# Tuning a helical minibinder against Acidocella TonB

Target, the energy transducer TonB from Acidocella (possibly just one domain): MNNMSYGTPAPPVPQAHRAMNLSLPMSDAQAVNAPELTIKGNIGADWNAALSKWVNDHKYYPEAAAAQGQQGSVQVEFTVDRQGNVTGLHMLSSSGSPFLDQAWMGMFADNQLPPFPPGTKDSHITVDATMHYEIVP

Starting minibinder, 91 residues: SEEEYERLLDLLLEAMVENKRRFKKFYKRKYKNANDASRERLERVLKKLMERQEFYERKLRNAGGDIEELLKLVYEYMEENFKLYMEMIDI

Computed backbone of the complex, before any changes:
Amino acid sequence: MNNMSYGTPAPPVPQAHRAMNLSLPMSDAQAVNAPELTIKGNIGADWNAALSKWVNDHKYYPEAAAAQGQQGSVQVEFTVDRQGNVTGLHMLSSSGSPFLDQAWMGMFADNQLPPFPPGTKDSHITVDATMHYEIVP
Amino acid sequence: SEEEYERLLDLLLEAMVENKRRFKKFYKRKYKNANDASRERLERVLKKLMERQEFYERKLRNAGGDIEELLKLVYEYMEENFKLYMEMIDI
């Protein structure tokens, strides 16, 4: 199930009107999301694979954003400890959609990530994570 | 159509409920390990989120079939919600 849980400026309105052609059964089928992960630190490939699987298992396209045709890329950076706890989470780049921004940030803020493999020397690892949200015709 | 409007309204209200659930889950995690000053800040953020959530839920239910108003309202809600979420992350 897609969880939805993204100013000062006036609302950016014209695109929202076009998104009103909702077909609830169809919206998720046409929405594509593709993560990119850059892991900074000395940690084994087992963890890279575990994190990639975890991200792919948890990623989603917020239904309200898809229904409104919102697209874009969100970049975040955070630090992970041995137990998978996330700290220092911050946004490097906004998609322009608070729906998309909050969905991607929330994946990491709200959850515990896979723990480090035994024998990992670094106590903390920095991750740059980018999600590309697209609507495909 | 009236059916299309009601589907959109339900979708948006469900999104707000789920958003509140996720926010509260994150709040509880932050609160558990926070000192007294941080707990007070977290409580203020949660109180404001709850007040604004109730405000926007009421506005959505009273939009009277105006789809443009629904989309405008939910965007405003998400902008405010995201700011509160970022405040909580920074605590």

The site centered on two helical stretches of the target, E63 to Q68 and P98 to D110, bordered by strand residue M91 and loop residues including L22 and Y60. The binder met it with helices 1 and 3. Nothing here was measured: structures and binding effects alike were computed. Each variant was built on, and compared with, the best design so far, called the template.

## The patch around target A109 and D110

The first variant combined R22M and F26Y in binder helix 1, where R22 had rested against target Y60, and F26 against target A109 and D110. With both substitutions, predicted affinity decreased. Y26 kept the same partners, but M22 only grazed target Y60 and D110. The binder shifted, losing contacts made by its R29 and Y75. This variant alone could not apportion the blame.

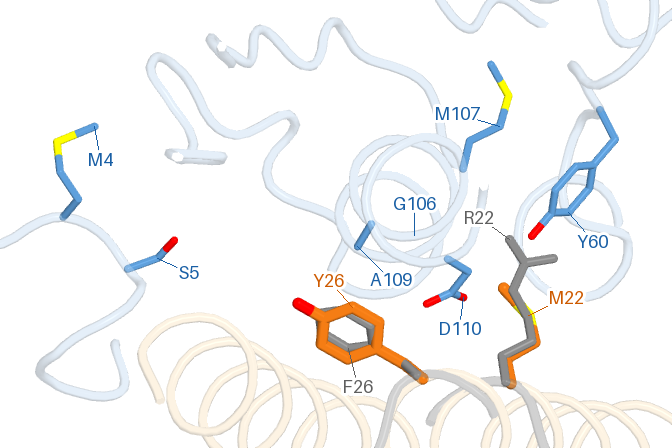
Binder R22M and F26Y near target Y60, A109 and D110, with old side chains gray, new ones orange and target residues blue. In every panel, a dashed line is a polar contact in that particular model; some don't hold up in repeat predictions, and the text doesn't count them.

Next came Y85T in helix 3. The tyrosine had lain across target Q102, G106 and A109 and hydrogen-bonded to D110. Relative to the template, modelled binding deteriorated sharply. Threonine scarcely reached target Q102, and the pose moved. Glycine and alanine leave a shallow surface that a ring can cover, and threonine was probably too short for it.

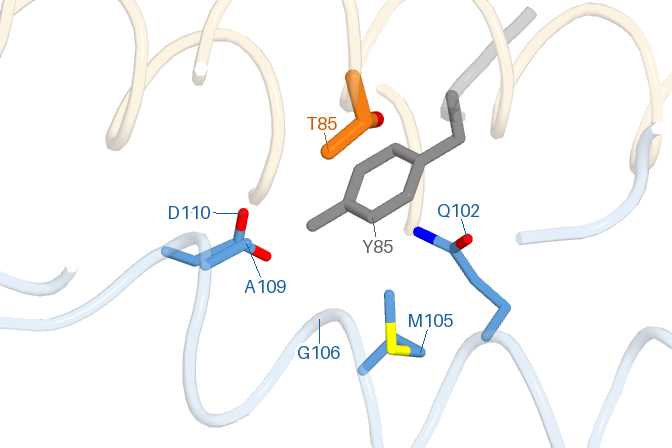
Binder Y85T beside target Q102, G106, A109 and D110.

Y85F removed only the hydroxyl that had bonded to target D110. Placed in the template, it left predicted binding about where it was and was not kept. In a shifted pose, the ring still covered target Q102, G106 and A109 and also met M105. The ring therefore seemed to matter more than the hydrogen bond.

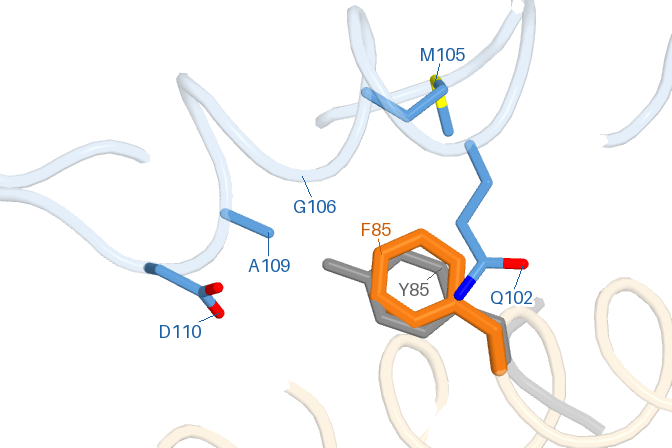
Binder Y85F beside target Q102, M105, G106, A109 and D110.

Y85T was then paired with R7V, replacing a helix 1 arginine that had leaned on target L24. The pair was expected to lower affinity greatly. No reliable pose emerged, and since Y85T alone had carried a heavy penalty, little could be learned about R7V.

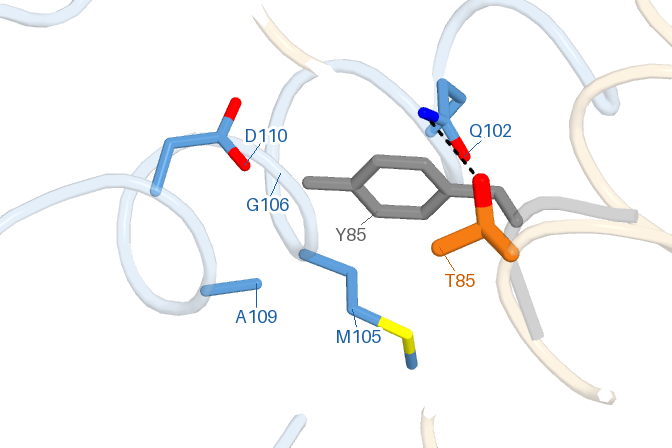
Binder Y85T, from the variant with R7V, near target Q102, G106 and D110.

## Around target Q102

F82L changed a helix 3 residue that had touched target M91, D101, Q102 and M105. With leucine there, predicted affinity increased, and this became the template. L82 sat against target P98, D101 and Q102, with a backbone hydrogen bond to Q102. The smaller, branched side chain may have let the two helices fit together more comfortably.

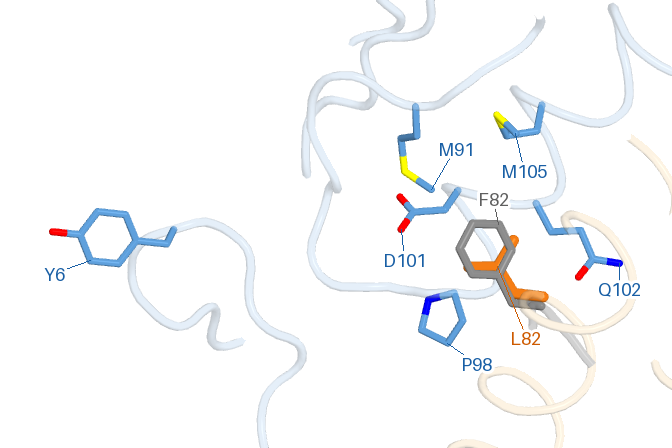
Binder F82L among target M91, P98, D101, Q102 and M105.

L82Y replaced that leucine, together with I89M further along helix 3, where isoleucine had contacted target L89 and A109. Computed binding deteriorated severely. The complex could not be modelled with confidence, so no contacts were available to explain it.

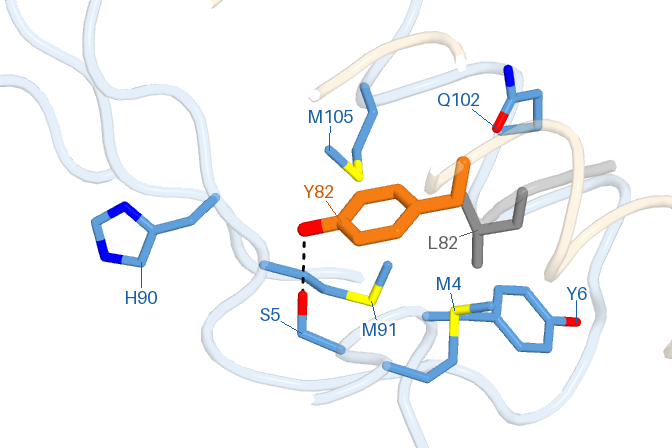
Binder L82Y, from the variant with I89M, near target M91, Q102 and M105.

N19H altered a helix 1 asparagine that had hydrogen-bonded to target Q102. It shifted predicted binding unfavorably. Histidine kept a hydrogen bond to that glutamine and also packed against it, so the contacts offered no clear explanation. Perhaps the compact amide simply fitted better.

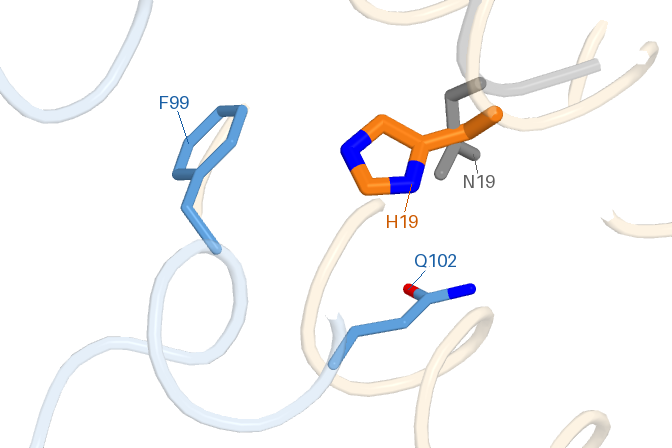
Binder N19H beside target F99 and Q102.

## Along helix 1 and across to helix 3

K25A shortened a helix 1 lysine with no lasting target contact. It was expected to leave affinity essentially intact, and the template stayed. Alanine made no steady contact either, consistent with a position outside the interface.

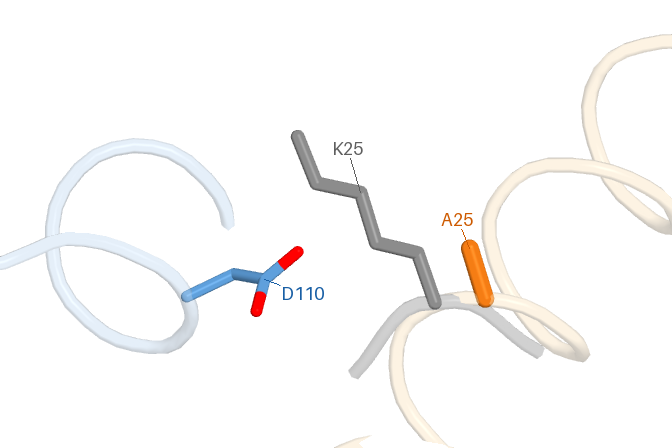
Binder K25A with target D110.

L11K put a charge in helix 1 where leucine had nestled against target E63, A64 and A67. In this case, predicted affinity fell. Lysine merely brushed E63 and A67. Despite the nearby glutamate, this spot apparently favored nonpolar packing on the alanines over an opposite charge.

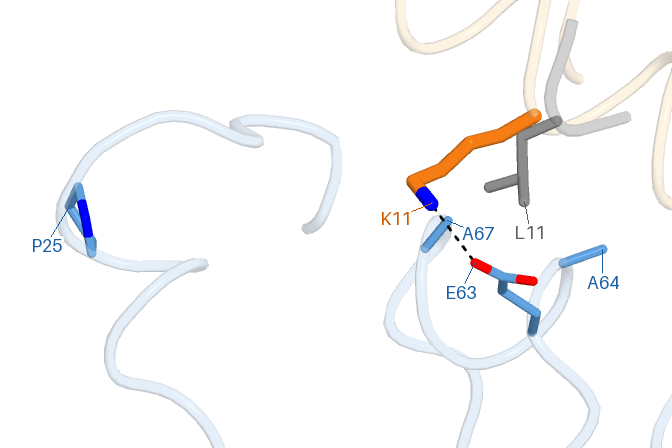
Binder L11K near target P25, E63, A64 and A67.

L11N swapped the same leucine for a short, neutral amide. Against the template, modelled binding was far weaker. Asparagine held no steady contact, and the binder moved. Lysine's long hydrocarbon stem may have partly stood in for leucine, which asparagine could not do.

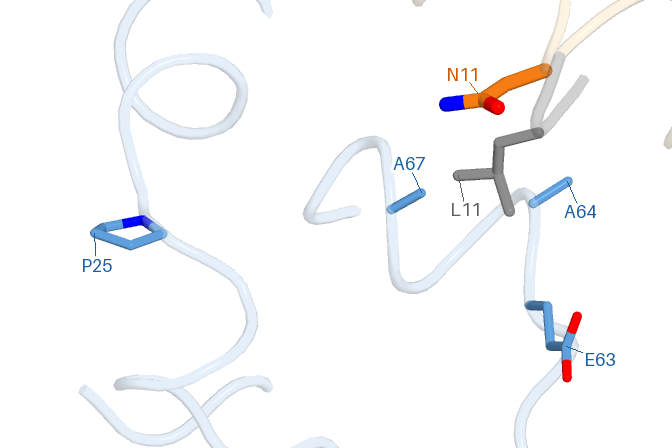
Binder L11N near target P25, E63, A64 and A67.

F26Y returned on its own, adding a hydroxyl to the ring that lay on target A109 and D110. It moved predicted binding in the unfavorable direction. Tyrosine kept both contacts, leaving the cause unclear, though partly burying a hydroxyl can be costly. It may thus have contributed to the first variant's decline.

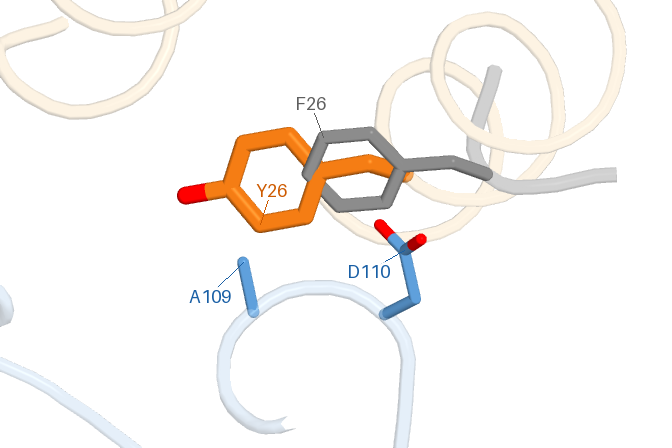
Binder F26Y beside target A109 and D110.

L82Y was also tested alone, replacing the leucine that met target P98, D101 and Q102. It was expected to reduce affinity drastically. Tyrosine packed only on target M105 in a displaced pose, and a new salt bridge from binder R22 to target D110 did not compensate. The order of leucine, phenylalanine, then tyrosine suggested limited room at this position.

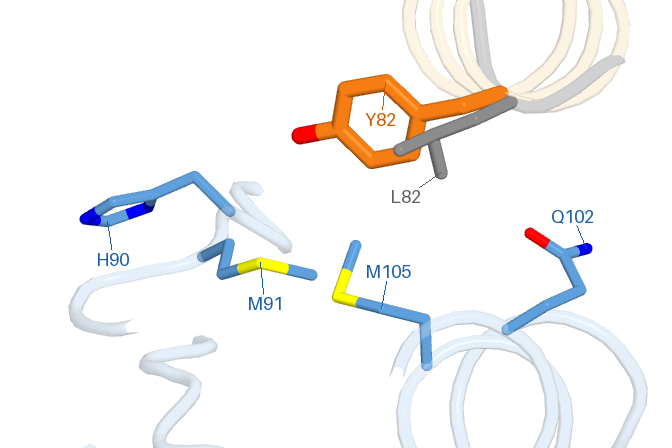
Binder L82Y near target M91, Q102 and M105, with the old binder laid onto the new pose.

## Around target A64 and F99

L11I and A15H came together in helix 1. L11 had covered target E63, A64 and A67, while A15 had hardly reached A64. With this pair, predicted affinity rose, and both entered the template. I11 preserved leucine's contacts, and H15 packed on target A64 and F99. Histidine plausibly filled an empty space, but neither substitution was tested alone.

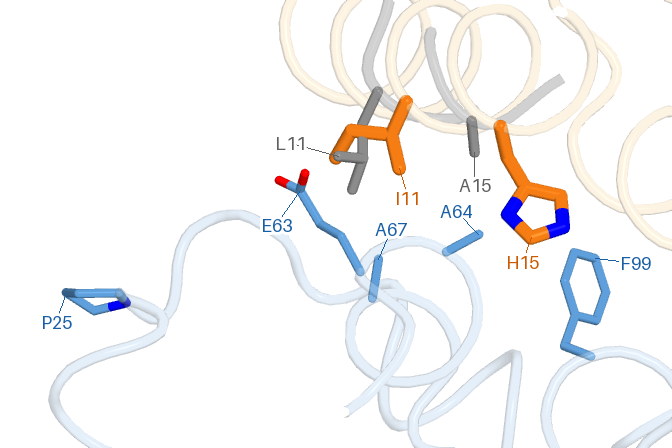
Binder L11I and A15H beside target E63, A64, A67 and F99.

H15I replaced that histidine, alongside M86I in helix 3, where methionine had touched target M91 and M105. Compared with the template, computed binding dropped steeply. I15 had no stable contact, and I86 retained only target M105. The pose shifted, pulling binder I11 off target E63 and A64 and breaking the bond from binder N19 to target Q102. Isoleucine may have lacked the reach at either position.

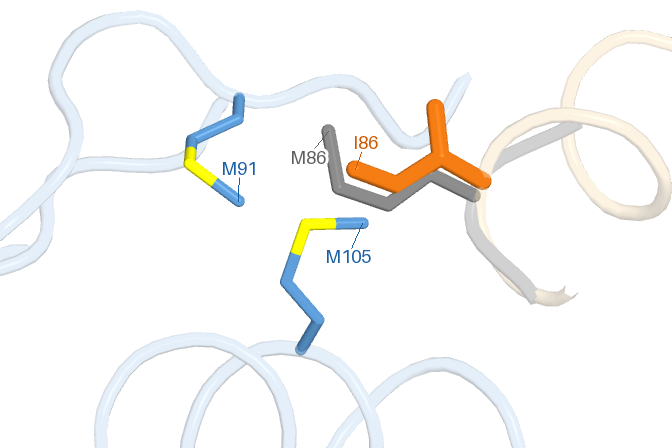
Binder M86I, from the variant with H15I, near target M91 and M105, with the old binder laid onto the new pose.

H15E was combined with Y75W in helix 3. The histidine had contacted target A64 and F99, and the tyrosine target P98. Together they left predicted binding roughly unchanged and were not adopted. E15 touched only target A64, while W75 spanned P98 and F99. Tryptophan may have made up for the lost F99 contact, or both substitutions may have been neutral.

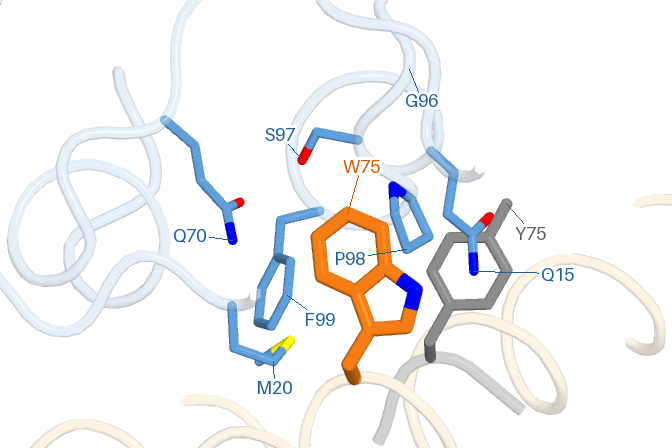
Binder Y75W, from the variant with H15E, beside target P98 and F99.

V74A trimmed a helix 3 valine that had pressed on target F99. It was expected to raise affinity and was kept. Alanine still touched F99, binder L12 now reached that ring too, and binder L82 regained its backbone hydrogen bond to target Q102. Removing bulk probably let the binder settle more snugly.

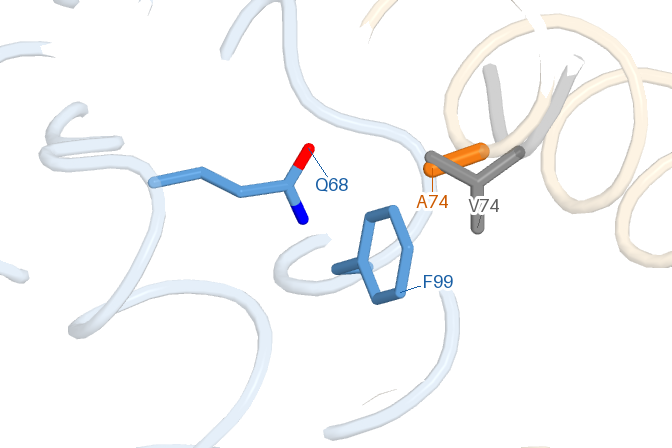
Binder V74A beside target Q68 and F99.

## The resulting interface

The best design carried L11I, A15H, V74A and F82L. Its predicted binding was far better than the starting design's, with a confidently modelled interface.

Final sequence: SEEEYERLLDILLEHMVENKRRFKKFYKRKYKNANDASRERLERVLKKLMERQEFYERKLRNAGGDIEELLKLAYEYMEENLKLYMEMIDI

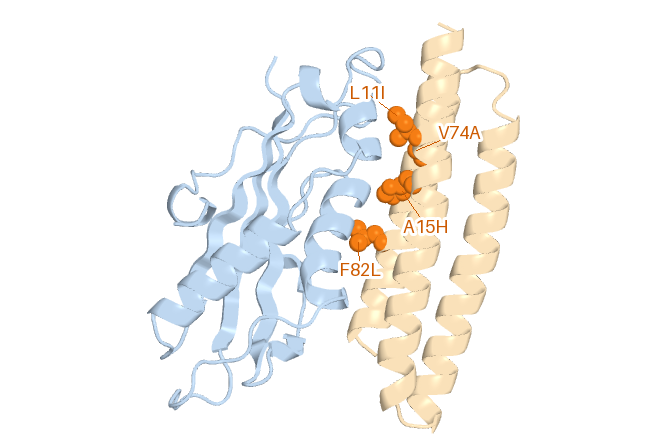
The final complex, with the target pale blue, the binder pale orange and side chains that differ from the start as orange spheres.

The predictions favored nonpolar side chains sized to each patch. Binder position 85 needed an aromatic ring over target G106 and A109, with the hydroxyl optional. Position 82 did best with leucine against target P98, D101 and Q102, and position 11 with leucine or isoleucine over target A64 and A67. Around target F99, the favored arrangement was a small alanine at binder 74, with histidine at 15 supported only as part of a pair. Asparagine at binder 19 suited target Q102, and phenylalanine at 26 suited target A109 and D110.

The models argued against lysine or asparagine at binder 11, histidine at 19, tyrosine at 26 or 82, threonine at 85, and isoleucines at 15 and 86 together.